Scientist: This site mixes aspartates with aromatic and aliphatic side chains, so a binder has to cover greasy patches without stranding charges. How does a nanobody manage that on this DUF1801 domain-containing protein from Oscillospiraceae?

The target is: MKELSEVIYKVKTHPWVARFASEYRFPGWYIDTNGCYGCLLSKYWISVFVNDYDKTLDITVDTIGKSGYLDKNLELETAEDDAALAAIARRLMSQYAEKC

The starting nanobody is: QVQLQESGGGLVQAGGSLRLSCAKSGRTINIYAMGWFRQAPGKEREFVAAIRWRDGSTNYADSVKGRFTILRDKGMNTAYLQMNSLEPEDTAVYYCAAIRPGYNITTSGSFWGQGTQVTVSS

Predicted complex (target, then binder):
């Protein structure tokens, strides 16, 4: 079924994501085509993206299915500022690196 | 945390109609789609329908095309599934899903409701 890949909207990188990515240049992290700043950790995708409703940056950990799409959400967190979010990112990277 | 609250399930005779609702609440995230999946006893969960949140475009499983309609109300953060011409084979637990970018709506969602039972008697 190809229709969902064609329905996935293109998202410009939000300034908050770009700011976070420039300040916290974690090894192996990049901004993907969905405008999320993230990294592949074995079978997990950890990423930061903007939450337009709550006006926050959120961070998630998801599994990756065989097709390359995300399969299951394991974590969803947010923080009041970039430094707190970076601390969460480091904790999640450590936590999920041990599951490799 | 994102919360999805399903309602509208129940018992209906074959040929009948039901409308399912799924309200998204709690932590609000940007989604690209909401959708419905179903699982009958002893079977794998299967895709039913999805609607893209921005433009309202839809996708349906072949088994429900022409009978089911997915709708959304962005102001209410709610997706609906109008099910017409119900058949006993439609009997299942129906799950609402919210899908963020990176997921394939036909195989999985990011966040799931608890499920609502739909039973179609002959």
């Amino acid at each position: 079924m190809k229709e969902l890949s064609e329905v996935i909207y293109k998202v410009k990188t939000h300034p908050w994501v770009a700011r976070f990515a420039s300040e916290y240049r974690f090894p192996g992290w990049y901004i993907d085509t969905n405008g999320c700043y993230g990294c592949l950790l074995s079978k997990y995708w950890i990423s930061v993206f903007v939450n337009d409703y709550d006006k926050t940056l959120d961070i998630t950990v998801d599994t990756i299915g065989k097709s390359g799409y995300l399969d299951k959400n394991l974590e969803l967190e947010t923080a009041e500022d970039d430094a707190a979010l970076a601390a969460i990112a480091r904790r999640l990277m450590s936590q999920y690196a041990e599951k490799c | 945390q994102v919360q999805l609250q399903e309602s509208g399930g129940g018992l209906v005779q074959a040929g009948g109609s039901l409308r399912l609702s799924c309200a998204k609440s709690g932590r609000t995230i940007n989604i690209y789609a909401m959708g419905w999946f179903r699982q009958a006893p002893g079977k794998e969960r299967e895709f039913v329908a999805a609607i893209r949140w921005r433009d309202g475009s839809t996708n349906y499983a072949d088994s429900v095309k022409g009978r089911f309609t997915i709708l959304r109300d962005k102001g209410m953060n709610t997706a609906y599934l109008q099910m017409n011409s119900l058949e006993p084979e439609d009997t299942a637990v129906y799950y609402c899903a919210a899908i963020r970018p990176g997921y394939n709506i036909t195989t999985s969602g990011s966040f799931w409701g608890q499920g609502t039972q739909v039973t179609v008697s002959s």

Colleague: We can follow it swap by swap, comparing each step with the template, the best design so far. Structures and binding outcomes alike are computed, not measured. Numbering runs sequentially along each chain, with no antibody scheme.

Scientist: Do T28K and I29V, in the nanobody's CDR1, leave binding intact?

Colleague: Yes, and they improve predicted binding, so the pair becomes the template. The start has no reliable docking position. Now K28 hydrogen-bonds through its backbone to target N51 and rests against target Y53, while V29 meets target L76. These contacts plausibly anchor the loop, though neither swap can take sole credit.

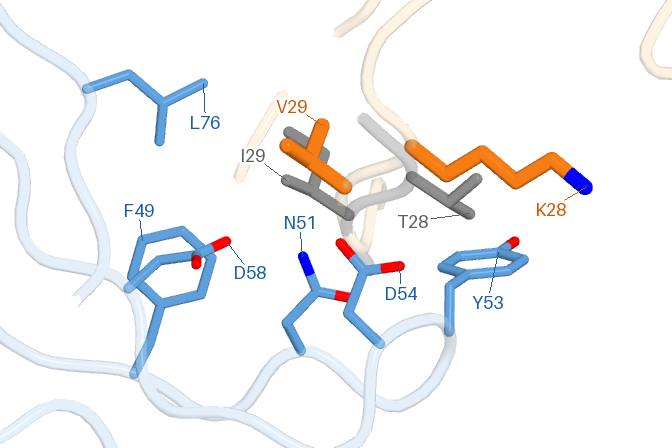
T28K and I29V near target N51, Y53 and L76, with old side chains gray, new ones orange and target residues blue. Here and below, any dashes link polar atoms that lie close in one sampled model; the text follows the consensus of the predictions, so the two can differ.

Scientist: Is R27V, in CDR1, likely to gain or lose affinity?

Colleague: It is likely to lose affinity, and the template stays. R27 forms a salt bridge with target D58 and lies against target L76 and T78. With valine the docking becomes uncertain, probably because a short, neutral side chain cannot pair with the aspartate.

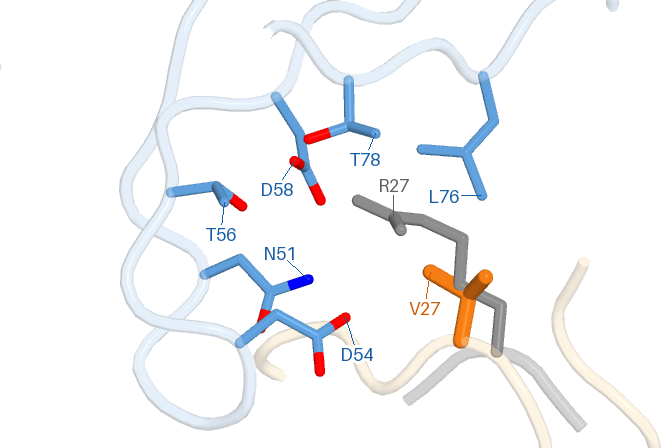
R27V beside target D58, L76 and T78.

Scientist: Does S110P, in CDR3, strengthen binding?

Colleague: No, predicted binding gets much weaker. S110 only grazes target N73, yet the variant has no dependable pose. So small a contact hardly explains that; proline may constrain the loop's backbone unfavorably.

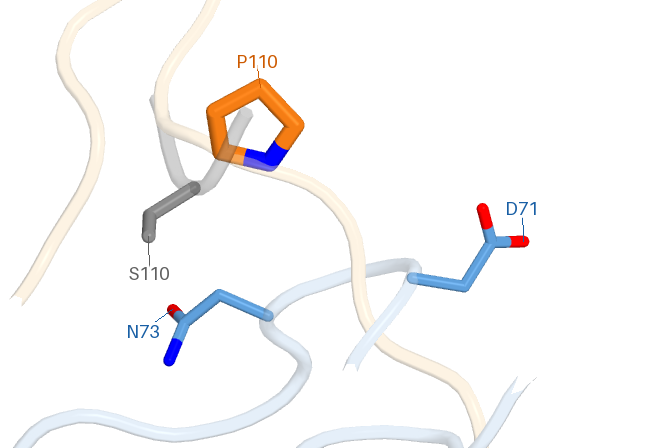
S110P overlaid on the template's pose, near target D71 and N73.

Scientist: I'm deciding whether to order N30F in CDR1 with N104T in CDR3. Is it better or worse than the template?

Colleague: Far worse in the prediction. N30 hydrogen-bonds to both the side chain and backbone of target D52, and N104 leans on target Y69. The variant finds no settled position. Phenylalanine cannot make those hydrogen bonds, but either swap could be responsible.

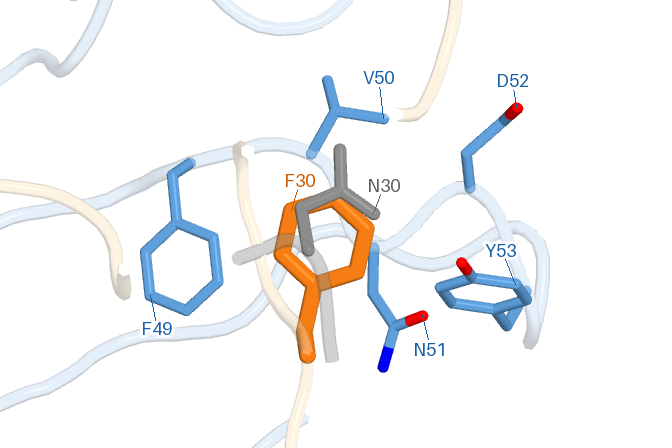
N30F beside target N51, D52 and Y53.

Scientist: Do K28F in CDR1 and S108R in CDR3 leave binding intact?

Colleague: No, they badly impair modelled binding. K28 contacts target N51 and Y53, and S108 hydrogen-bonds to the backbone of target D71. Afterwards the placement is unreliable. Arginine may be too long for serine's close contact, though the phenylalanine could also be at fault.

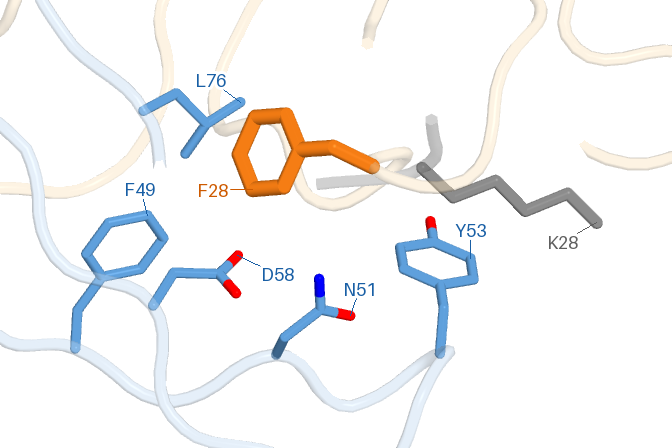
K28F overlaid on the template's pose, near target N51 and Y53.

Scientist: Would N59K in CDR2 with S110T in CDR3 gain or lose affinity?

Colleague: It is expected to lose a great deal, with no clear docking left. N59 has no consistent target contact and S110 just brushes target N73, so the contacts don't explain this.

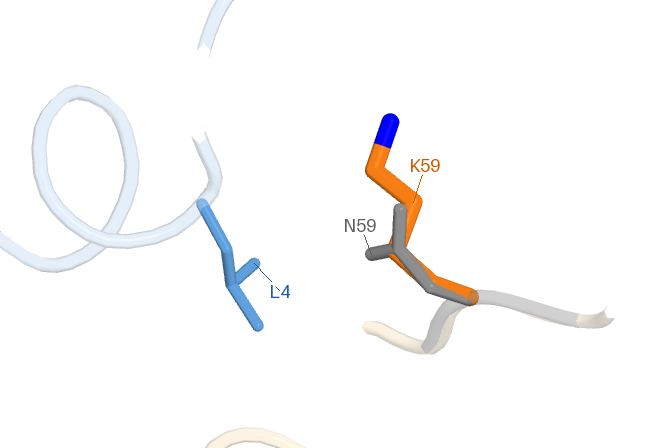
N59K overlaid on the template's pose, with target L4.

Scientist: Do R100K and N104L, both in CDR3, strengthen binding?

Colleague: No, computed binding gets much weaker. R100 lies against target F49 and forms a salt bridge with target D62, while N104 touches target Y69. The variant cannot be placed reliably. Lysine keeps the charge but lacks arginine's flat guanidinium, which may suit an aromatic neighbor. The leucine prevents a firm conclusion.

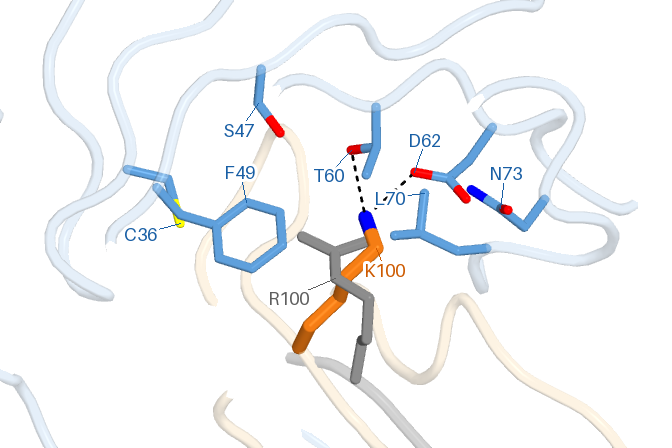
R100K near target F49, T60 and D62.

Scientist: If I order N104Y alone, should it bind better or worse?

Colleague: Worse; predicted binding drops. CDR3's N104 sits against target Y69, and a second tyrosine might in principle stack there, but the pose becomes doubtful. The ring may not fit where the compact amide does.

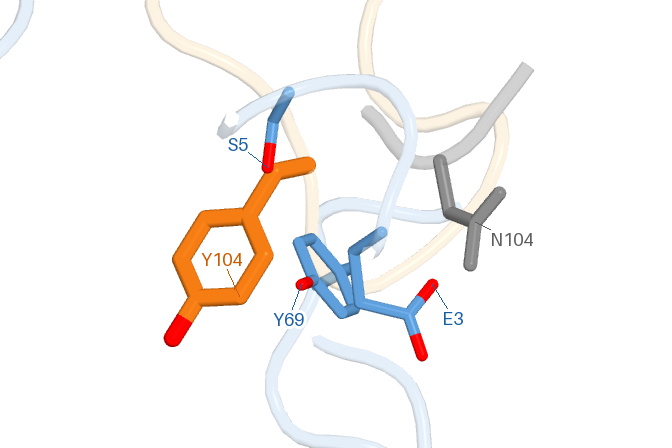
N104Y overlaid on the template's pose, near target E3, S5 and Y69.

Scientist: Do R27K and K28R, in CDR1, leave binding intact?

Colleague: Yes, and they improve it in the prediction, making this the template. R27 has a salt bridge to target D58, whereas K27 pairs with both target D54 and D58, stays against target L76 and hydrogen-bonds to target T78. R28 keeps the lysine's contacts with target N51 and Y53. Sharing one amine between two carboxylates may explain the gain, although the swaps come together.

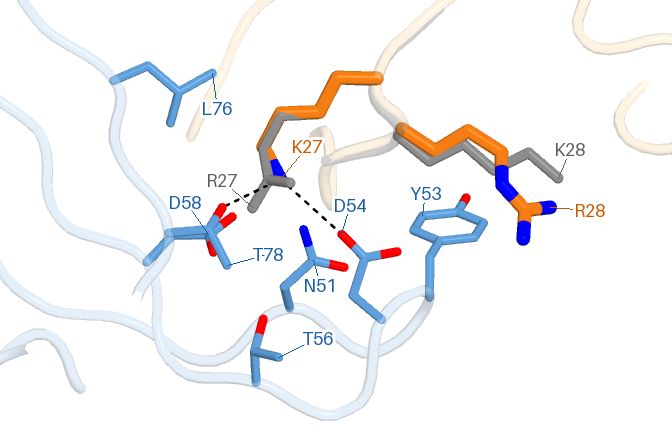
R27K and K28R among target Y53, D54, D58, L76 and T78.

Scientist: Is R28E, in the same loop, likely to gain or lose affinity?

Colleague: It is likely to lose a lot. E28 keeps the backbone bond to target N51 and the contact with target Y53, but the pose shifts and the nanobody's N30 loses a hydrogen bond to target D52. I infer that the nearby target aspartates repel the added negative charge.

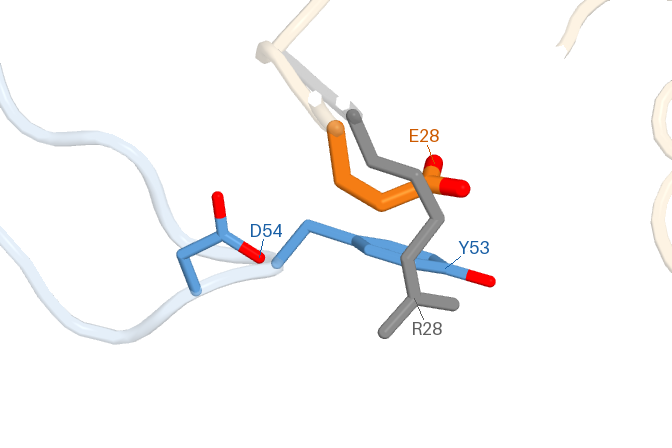
R28E beside target Y53 and D54.

Scientist: Does V29W, also in CDR1, strengthen binding?

Colleague: No, predicted binding falls sharply. V29 nestles against target L76, while the tryptophan variant has no trustworthy pose. Both are hydrophobic, so size is the likely problem.

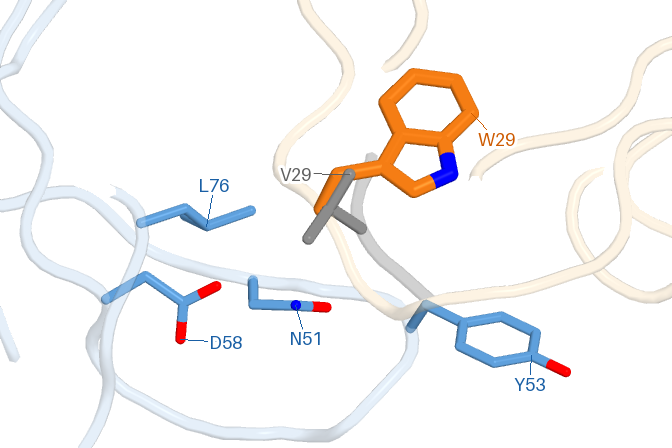
V29W near target N51, Y53 and L76.

Scientist: Before I order N30V in CDR1 with P101Q in CDR3, is it better or worse?

Colleague: Much worse as modelled, with the docking unresolved. Valine cannot reproduce N30's hydrogen bonds to target D52, and glutamine replaces a rigid proline that rests on target N34. Either loss could matter.

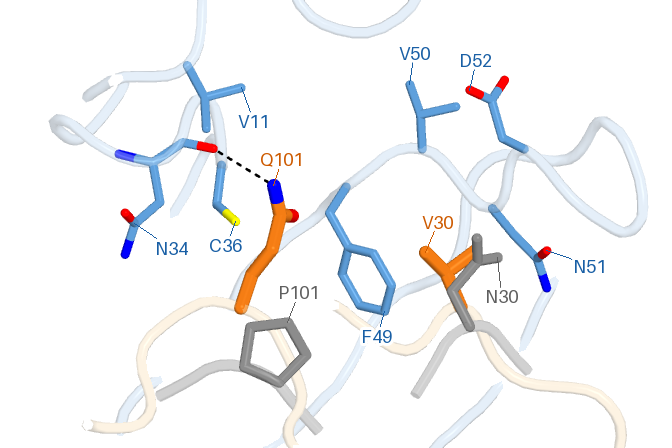
N30V and P101Q near target N34, F49 and D52.

Scientist: Do Y103G and N104G, in CDR3, leave binding intact?

Colleague: No, they are predicted to impair it severely. Y103 hydrogen-bonds to target D62 and the backbone of target N73, and fits against target L70, D71 and K72. N104 covers target Y69. No convincing pose remains, presumably because two glycines remove those side chains and loosen the loop.

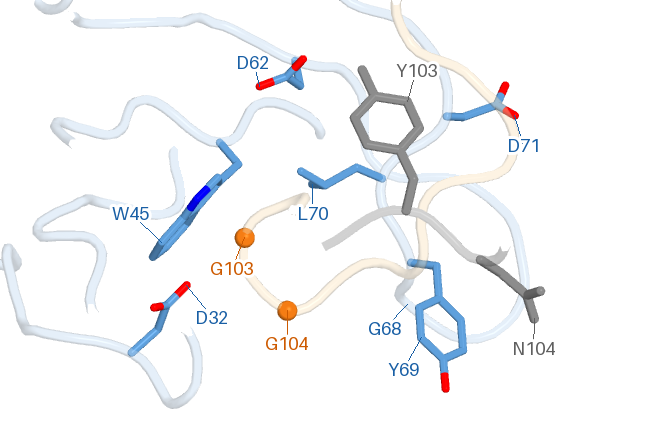
Y103G and N104G overlaid on the template's pose, near target D62, Y69, L70 and D71.

Scientist: Would N30S in CDR1 with Y103S in CDR3 gain or lose affinity?

Colleague: A large loss is expected, and the placement becomes uncertain. Serine can hydrogen-bond, but may be too short to reach target D52 from position 30 or target D62 from position 103. The tyrosine's ring goes too, and these effects cannot be separated.

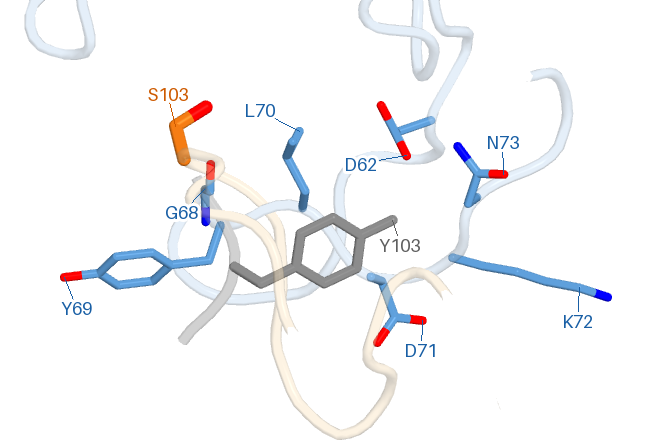
Y103S overlaid on the template's pose, near target D62, L70, K72 and N73.

Scientist: Does Y32K, in CDR1, strengthen binding?

Colleague: Yes, it strengthens predicted binding and joins the template. Neither residue has a steady target contact, but the nanobody's R28 gains a salt bridge with target D54. The effect looks indirect, perhaps through loop shape or added positive charge near an acidic surface.

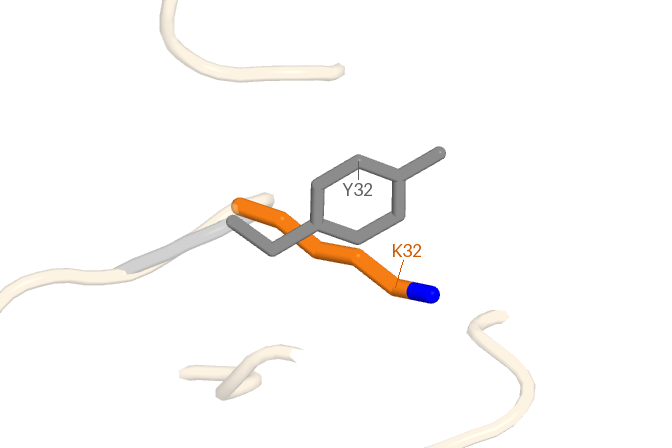
Y32K, with no target residue close enough to draw.

Scientist: Suppose I order Y103F, in CDR3. Is it better or worse than the template?

Colleague: Far worse; computed binding drops steeply. F103 still lies against target D62, L70, D71, K72 and N73, but the hydrogen bonds to D62 and the N73 backbone disappear. The nanobody's R100 gains a hydrogen bond to target T60, which does not compensate. Only a hydroxyl is removed, so its bonds appear central.

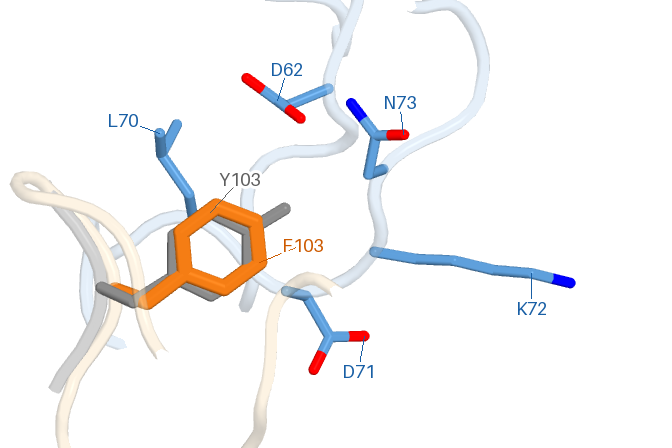
Y103F among target D62, L70, D71, K72 and N73.

Scientist: Does M34T, in the nanobody's CDR1, leave binding intact?

Colleague: Yes, and predicted binding improves, so the swap is carried forward. Neither side chain consistently touches the target, and the salt bridge from the nanobody's R28 to target D54 is lost. The contacts don't explain the gain; a change in how the loop is supported is one guess.

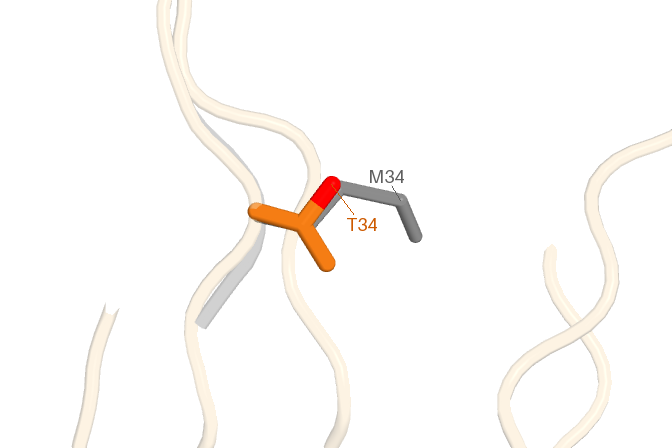
M34T, with no target residue close enough to draw.

Scientist: Is R28M, in CDR1, likely to gain or lose affinity?

Colleague: Likely neither; affinity probably holds, and the template keeps R28. M28 preserves the backbone bond to target N51 and the contact with target Y53. That suggests a long side chain can serve here without a positive charge, provided it is not acidic.

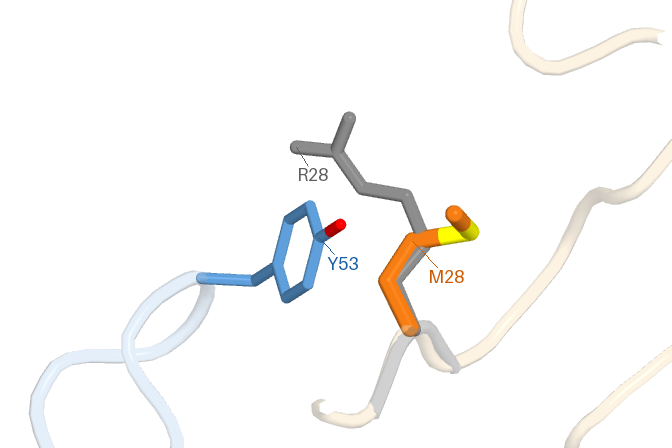
R28M beside target Y53.

Scientist: Which design is best overall?

Colleague: The one with R27K, T28R, I29V, Y32K and M34T. It is predicted to bind far better than the start, with a confidently modelled interface.

Its sequence is: QVQLQESGGGLVQAGGSLRLSCAKSGKRVNIKATGWFRQAPGKEREFVAAIRWRDGSTNYADSVKGRFTILRDKGMNTAYLQMNSLEPEDTAVYYCAAIRPGYNITTSGSFWGQGTQVTVSS

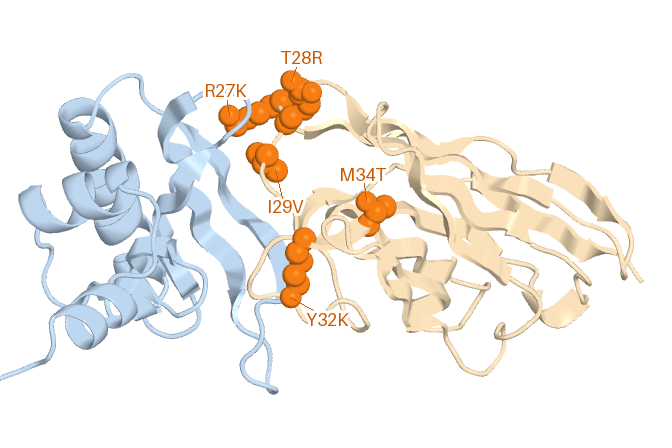
The final complex, with the target pale blue, the binder pale orange and side chains that differ from the start as orange spheres.

Scientist: So what does this target want from a binder?

Colleague: The predictions favor a grip shared by CDR1 and CDR3. In CDR1, they favor a positive charge at 27, with lysine pairing with target D54 and D58, and a long, non-acidic side chain at 28 against target Y53. Position 29 suits a compact hydrophobe against target L76. N30 hydrogen-bonds to target D52, though it is never changed alone. K32 and T34 seem to help indirectly.

In CDR3, the clearest preference is tyrosine at 103, with its hydroxyl bonding to target D62 and the N73 backbone. Around it, R100 meets target F49, P101 meets target N34, G102 pairs backbone to backbone with target L70, N104 covers target Y69, S108 bonds to the backbone of target D71, and F111 rests on target N73 and L76.

The predictions argue against valine at 27, glutamate at 28, tryptophan at 29, tyrosine at 104, proline at 110 and, even with the ring kept, removing the hydroxyl at 103.